A lone aspartate, surrounded by arginines, lysines and greasy side chains, stands out at this binding site on the peptidase A1 domain-containing protein of Perkinsus olseni. Its partner is an 83-residue minibinder. Every structure and binding outcome here is computed, not measured.

Target sequence: MSFVPLKDGYNTWTVGLKSIQVVGNATPIPLTPNMPILVDSGATYFYLPRRVLEALMVAVKSTIDPTGRRVALKEAQGEPPVLRNCADREYLPPLQVAFTSQDGSNVTVVIPQEVYVQVYDTDAGQLCALLLRESSQGEEDISIGQNLLRRYYLYFQYDQRRIGFADTMKVPSKPKGRIAAFQKRRAVRPM

Starting binder: MRRIVEFPFAGLDIIIDADIDEEAKTLDIVVRVRETGGDEWREAKVRLTEDDDDEKLIDGLYDLGLTNDEVEVINWQFNRALR

In silico complex, binder last:
């Protein structure tokens, strides 16, 4: 169990955000130091200022391009990004979010595509939307919906002014055929 | 063995080496993990056949005492190296 203290001066479940990163990409996402972030049990999306969301989407796209499968996204201002082909969701990298801990270390959560991509079954087929949206309240308005943290059990401890994080979900196995893909890639690409 | 990926995560240094035996149709994987700044590497050695999914690798990573986040990241990096 890891604990993150509530920030002073807030009446909400607001904690300190240290970083947002894309696994596999060292490019930093610009944030104000110890930026406030609301952990919102009623929200579906990771709400980000436009500059932060744009930088995050650049990092996601550059992580999955170019040596492998191309992944096409439909992006519109104010709307969540949508995969043009839902099968491509498996190529999306995990996100890494770090919070300021009580003990001076980071509390880091990993949000894989199975968590941040929502599959909707519609009359026109599957719709795969990333649970990321532009926030409406300015450059320091960041919130994360509890659905994006669903692989964690969250302990909202009002009297202790902290949120506890317990990681309770084991990583699922991936489909067979991985060796054949590895053999093919080594034969085509010099290593 | 050949280095397929090397990266830091969550205060760990992680190395993944792999070797394919085209005759036997097997993939040998060695994942090495140490605390950043430490001297001692822990290893998981796994062999996958043509018909295996990555369950054996995931089980090997948990046998090292890694967290779910560490296993998620290592497995994603491994699968990325195969793409």
């Amino acid at each position: 169990m890891s604990f993150v203290p509530l920030k002073d001066g807030y009446n909400t479940w607001t904690v300190g955000l240290k970083s947002i990163q894309v696994v596999g990409n060292a490019t930093p996402i610009p944030l104000t130091p110890n930026m406030p972030i609301l952990v919102d049990s009623g929200a579906t999306y990771f709400y980000l200022p436009r500059r932060v969301l744009e930088a995050l989407m650049v990092a996601v796209k550059s992580t999955i391009d170019p040596t492998g499968r191309r992944v096409a996204l439909k992006e519109a201002q104010g709307e969540p990004p949508v995969l043009r082909n839902c099968a491509d969701r498996e190529y999306l990298p995990p996100l890494q979010v770090a919070f300021t801990s009580q003990d001076g270390s980071n509390v880091t959560v990993v949000i894989p595509q199975e968590v941040y991509v929502q599959v909707y079954d519609t009359d026109a087929g599957q719709l795969c939307a990333l649970l990321l949206r532009e926030s409406s309240q300015g450059e320091e308005d960041i919130s994360i919906g509890q659905n994006l943290l669903r692989r964690y059990y969250l302990y909202f401890q009002y009297d202790q002014r902290r949120i506890g994080f317990a990681d309770t979900m084991k990583v699922p196995s991936k489909p067979k055929g991985r060796i054949a893909a590895f053999q093919k890639r080594r034969a085509v690409r010099p290593m | 063995m050949r280095r397929i990926v090397e990266f830091p995560f969550a205060g760990l240094d992680i190395i993944i080496d792999a070797d394919i035996d085209e005759e036997a149709k097997t993939l040998d994987i060695v994942v090495r993990v140490r605390e950043t700044g430490g001297d001692e590497w822990r290893e998981a050695k796994v062999r996958l056949t043509e018909d295996d999914d990555d369950e054996k690798l995931i089980d090997g990573l948990y046998d090292l005492g890694l967290t779910n986040d560490e296993v998620e990241v290592i497995n994603w990096q491994f699968n990325r190296a195969l793409r």

The aspartate is target D167. Each mutant is built on the incumbent, the best design so far, and replacements always refer to the binder.

We begin with E50D/D54N. Binder E50 grazes target I179, while D54 lies against target S173 and K174 and forms a salt bridge with R178. Judged against the incumbent, the mutant's predicted hold is neither firmer nor looser. N54 loses the bridge but keeps a hydrogen bond to the target's K174 backbone, so the bridge seems dispensable here. The starting design stays.

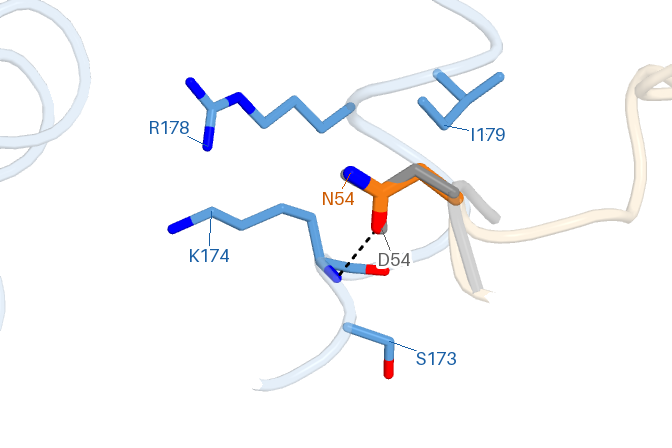
D54N with target S173, K174, R178 and I179; old side chains are gray, new ones orange and target residues blue. Throughout, dashed lines are the polar contacts of just the one model drawn; only those that persist from model to model count as bonds in the text.

In F9L/R80G, the original phenylalanine rests on target Q96 and V110, and the arginine hydrogen-bonds to the target's T63 backbone. This mutant is dropped, being predicted to bind far worse. No reliable docking emerges. Leucine offers less surface and glycine tends to weaken helices, so either could be responsible.

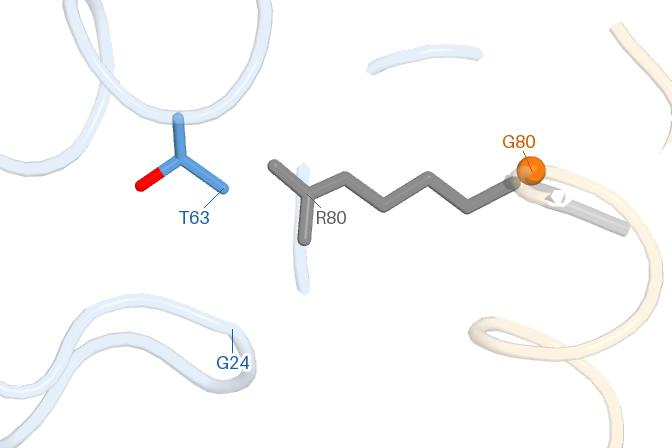
R80G laid onto the incumbent's pose, near target G24 and T63.

Consider E55S/D69W. Binder E55 only brushes target S173; D69 touches target V110 and hydrogen-bonds to Y152, close to the like charge of D167. The predicted consequence for complex formation is a loss. W69 still contacts target V110 but gives up the Y152 bond, suggesting that this spot prefers a small polar group.

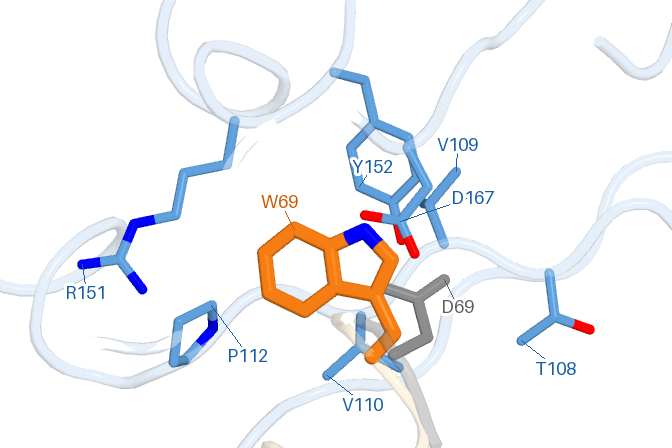
D69W with target V110, R151, Y152 and D167.

D54W/N68R/R80T alters binder D54, bridged to target R178; N68, hydrogen-bonded to target D167 and the M169 backbone; and R80, bonded to target T63. Modelled engagement likely fades. R68 pairs with target D167 but approaches the positive R151, the old bonds at binder 54 and 80 vanish, and the pose shifts. A new salt bridge evidently need not pay for a disturbed interface.

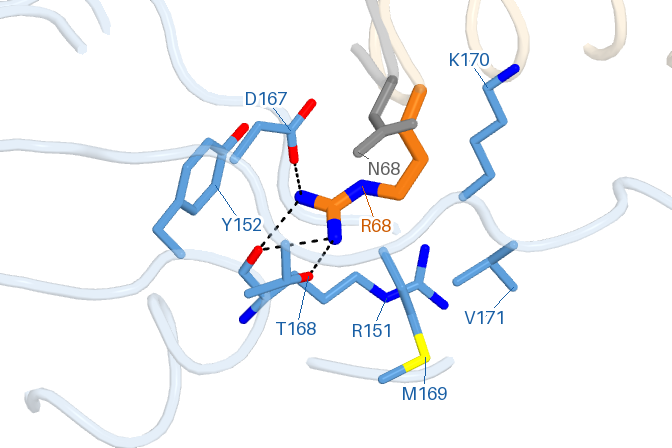
N68R with target R151, D167, T168 and V171.

Next is D52N/Y62T/V71P. Binder D52 skims target K176 and G177, Y62 lies on target K170 and bonds to the V171 backbone, and V71 also touches target V171. The predicted hold is far looser than the incumbent's, and no convincing complex forms. Proline inside a helix is the natural suspect, though it is not tested alone.

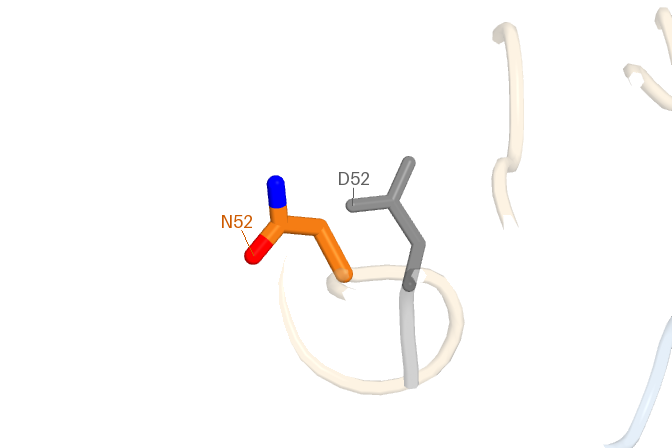
D52N laid onto the incumbent's pose, with no target residue close enough to draw.

N68D/W76F changes the asparagine bonded to target D167 and a tryptophan that covers target V23, L92, P93 and P94 and bonds to the L92 backbone. It is discarded, with far worse predicted binding. The model cannot place it with confidence. Aspartate would face another acid, and phenylalanine lacks the indole's breadth and hydrogen-bond donor; both may matter.

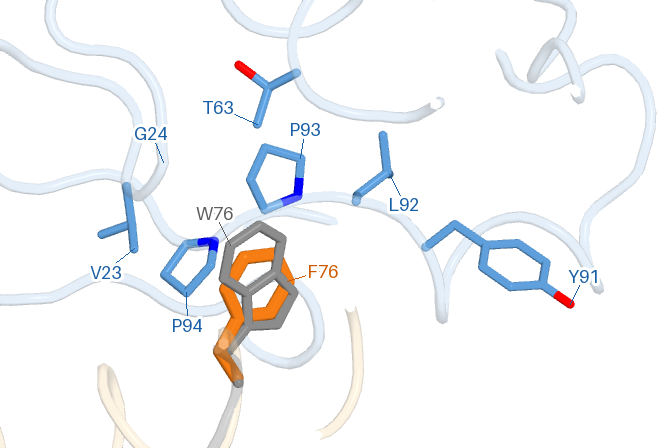
W76F with target V23, L92, P93 and P94.

D69N/L82V replaces the acid near target D167 and a leucine lying on target R178 and F182. For complex formation, the prediction is a gain. N69 keeps target V110 and Y152 and adds a bond to the T108 backbone, while V82 stays on target F182 and bonds to it backbone to backbone. Relief of charge repulsion plausibly helps, though valine may contribute. This mutant becomes the incumbent.

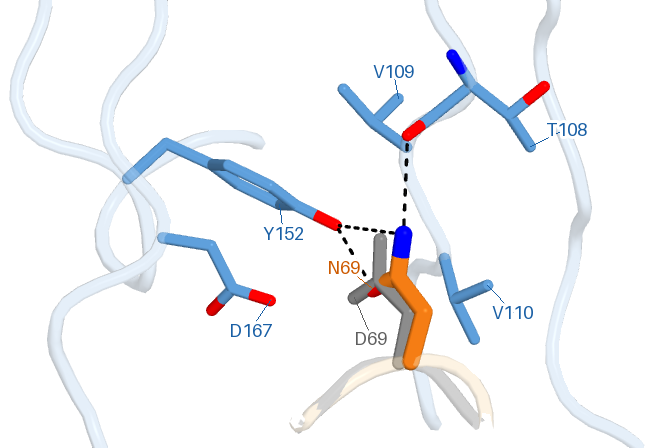
D69N with target T108, V110, Y152 and D167.

Now take R2Q/N68D/R80N. Binder R2 sits near target R186 and bonds to M191, N68 bonds to target D167 and M169, and R80's backbone now bonds to target R185. Computed engagement likely weakens. D68 loses the asparagine's hydrogen bonds and sets acid against acid, a reasonable explanation, although N80 also loses its bond.

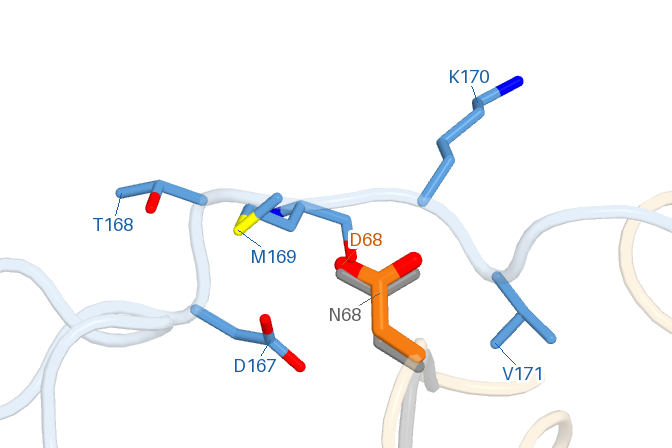
N68D with target D167, M169 and V171.

In D51E/D63E/E72I, binder D51 grazes target K176 and D63 has no lasting contact. E72 lies across target V110, P112 and V171, bridged to R151 but near the acidic E114. Against the incumbent, the predicted hold is firmer. I72 keeps that nonpolar patch and extends to target P94. Since the other replacements hardly touch the target, swapping charge for hydrophobic packing is the likeliest cause. All three carry forward.

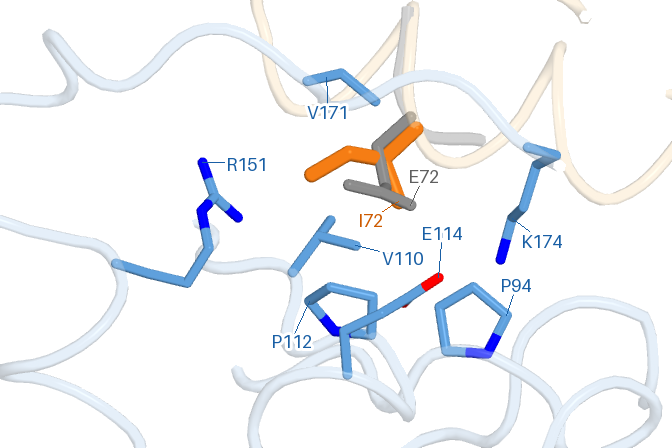
E72I with target P94, V110, P112, E114, R151 and V171.

L27A/A81D changes a strand leucine resting on target R178 and F182, and an alanine whose backbone bonds to target R185. It is set aside as a weaker predicted binder. D81 finds a salt bridge with target R189, but A27 no longer reaches R178, and binder I4 leaves target F182. Thinner packing probably outweighs the new charge pair.

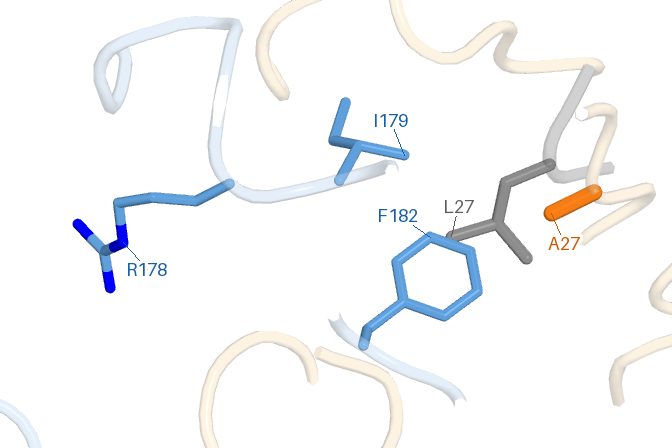
L27A with target R178, I179 and F182.

R2E/D52G reverses a charge near target R186 and removes a side chain skimming target K176 and G177. The predicted effect on complex formation is about nil. E2 pairs with target R185, while binder E50 and D53 lose hydrogen bonds, so the changes may cancel. The incumbent stands.

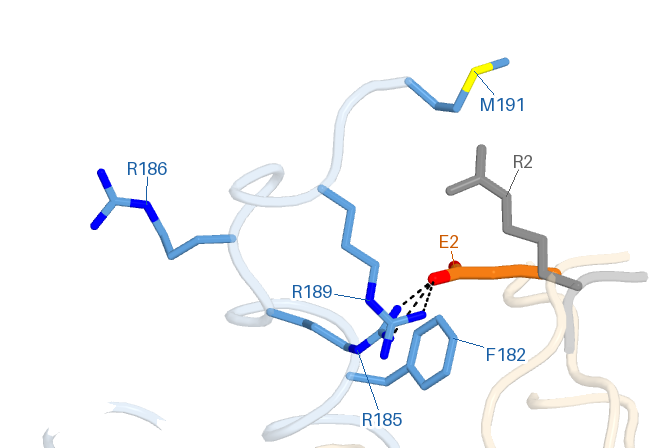
R2E with target R185, R186 and R189.

For E50L/E55F, note that binder E50 now touches target I179 and bonds to the A180 backbone, whereas E55 just brushes target S173. Engagement is expected to decline. L50 keeps the I179 contact without the bond, and F55 finds nothing new. The added hydrophobic surface apparently has little to bury against.

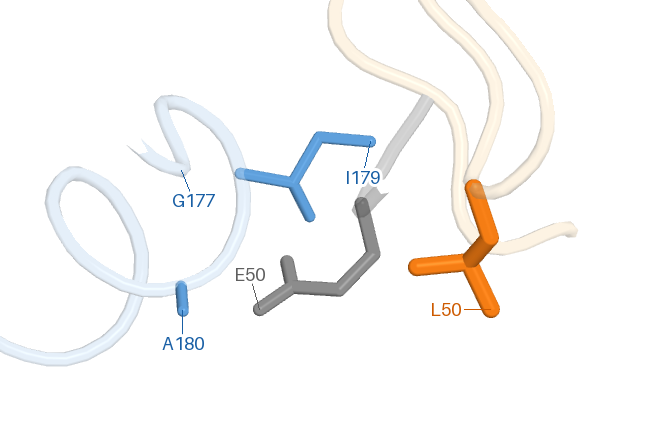
E50L with target G177, I179 and A180.

N68R/N69A removes the neighboring asparagines, one bonded to target D167 and M169, the other to target T108 and Y152. The modelled hold is much looser than the incumbent's. R68 forms a salt bridge with target D167, but A69 retains only the V110 contact. Losing the hydrogen bonds at binder 69 is a plausible cost, and arginine may fit poorly too.

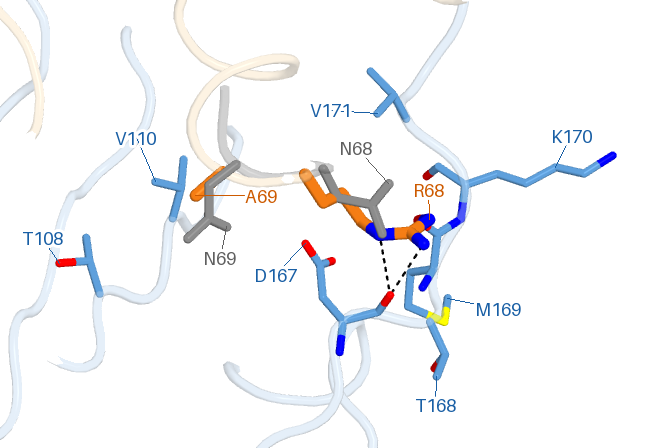
N68R/N69A with target T108, V110, D167 and M169.

I72L/F78D alters the isoleucine on the target's V110 patch and a phenylalanine that grazes target R178. It is rejected, with much poorer predicted binding. L72 loses target V110, while D78 gains a salt bridge to R178. Side-chain shape may matter at 72, or aspartate may destabilize the binder's helix; the contacts alone hardly explain so large a fall.

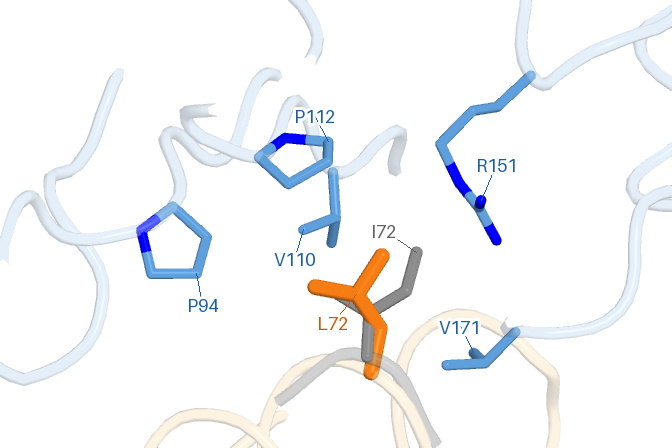
I72L with target P94, V110, P112 and V171.

E50D/E51V shortens the glutamate bonded to target A180 and replaces one brushing target K176. Here the computed consequence for the complex is a loss. D50 misses that bond, and V51 remains peripheral. Reach may matter, which would fit E50D being tolerated earlier, when binder E50 made no such bond.

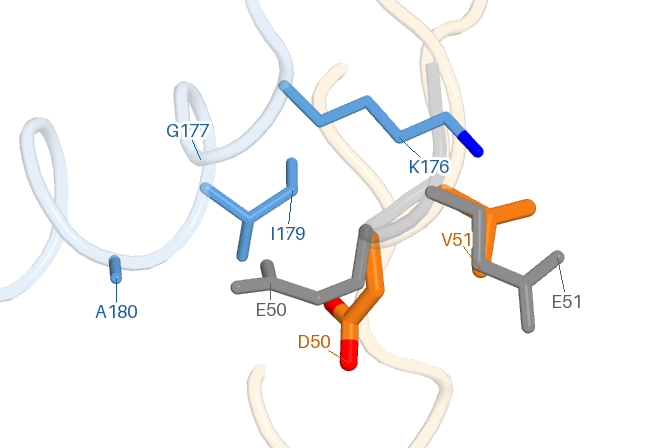
E50D/E51V with target K176, I179 and A180.

D19S/D54V/N68L replaces the partners of target R186, R178 and D167, respectively. Predicted engagement falls sharply. Both salt bridges disappear, and L68 lies against target R151 and D167 without hydrogen bonding. Leaving several charged groups unpartnered is probably costly, but no single replacement can be blamed.

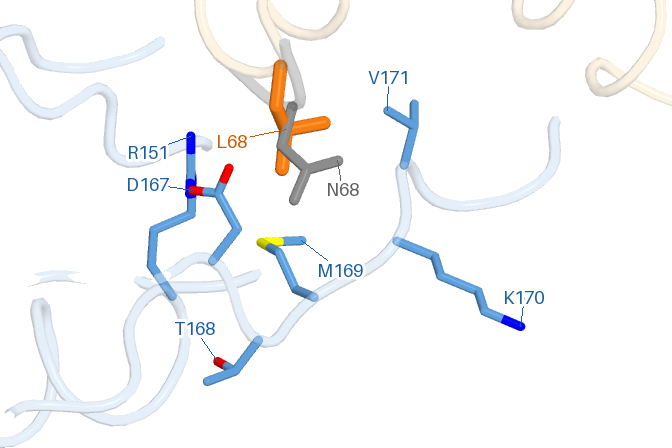
N68L with target R151, D167 and M169.

E51D/N69D restores two starting residues, in place of the glutamate near target K176 and the asparagine bonded to target T108 and Y152. Measured against the incumbent only in the model, the hold is looser. D69 gains a salt bridge with target R151, yet loses the T108 bond and again faces D167. As binder 51 remains marginal, this supports a neutral amide at 69.

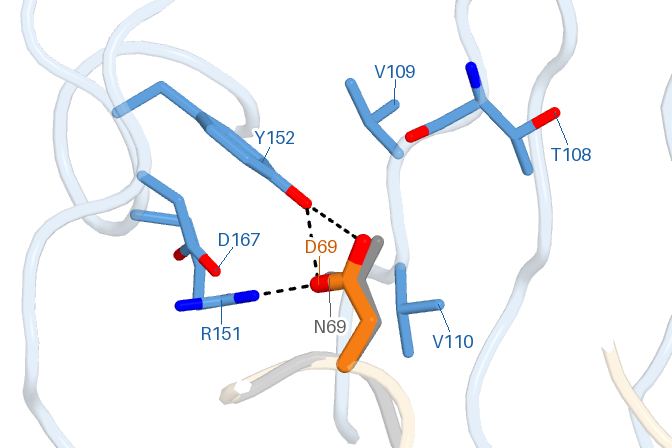
N69D with target T108, R151, Y152 and D167.

In K25E/Y62M, the lysine barely reaches target I179, and the tyrosine lies on target K170 and bonds to the V171 backbone. This mutant is kept, with better predicted binding. E25 stays marginal and M62 makes no stable target contact, so direct contacts do not explain the gain. Binder E50, D52 and D53 make new contacts along target P175 to R178, hinting at a better-seated loop; extra negative charge may also suit this basic region.

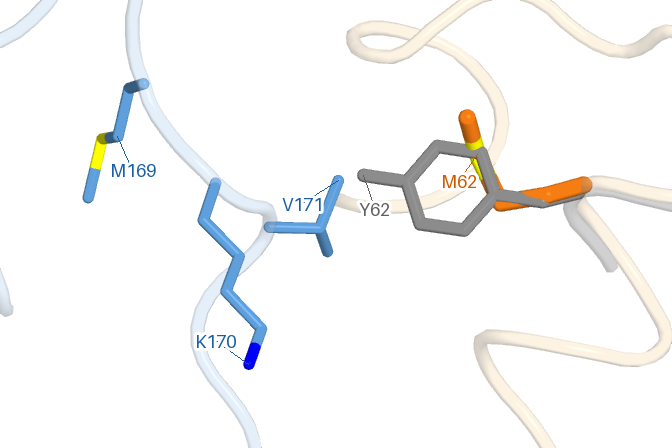
Y62M with target M169, K170 and V171.

That mutant is the overall best, carrying K25E/D51E/Y62M/D63E/D69N/E72I/L82V. It is predicted to bind far better than the starting design, through a confidently modelled interface.

Final binder: MRRIVEFPFAGLDIIIDADIDEEAETLDIVVRVRETGGDEWREAKVRLTEEDDDEKLIDGLMELGLTNNEVIVINWQFNRAVR

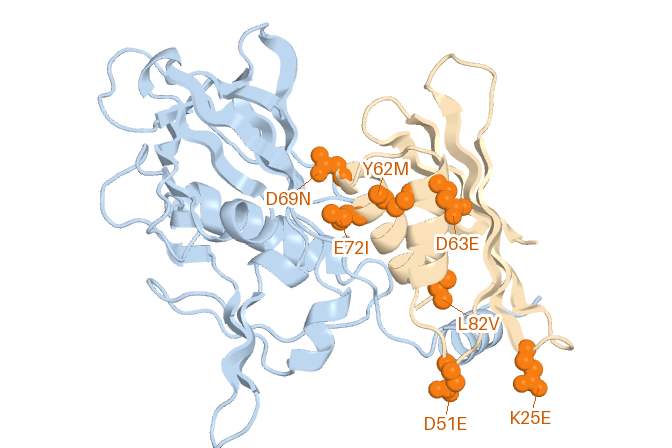
The final complex, with the target pale blue, the binder pale orange and side chains that differ from the start as orange spheres.

What does this target want? The predictions favor a helix with neutral hydrogen-bonding side chains at one end and hydrophobic ones beyond. Binder N68 and N69 serve target D167, T108 and Y152. Binder V71, I72, V73 and W76 cover the nonpolar surface of target V23, P94, V110, P112 and V171, with R80 reaching T63. Binder I4, I20, L27 and V82 supply aliphatic packing around target F182. Acids at binder 19, 51, 54 and 55 complement target R186, K176, R178 and K170, while glutamate at 50 has the length to reach the target's A180 backbone.

The predictions disfavor acids beside target D167, bulky or nonpolar replacements for the asparagines, smaller side chains at binder 27 and 76, and proline or glycine within the binding helix. Because replacements always came in groups, each preference is an inference. The recurring pattern is that an added salt bridge does not improve predicted binding when it comes at the expense of packing or hydrogen bonds.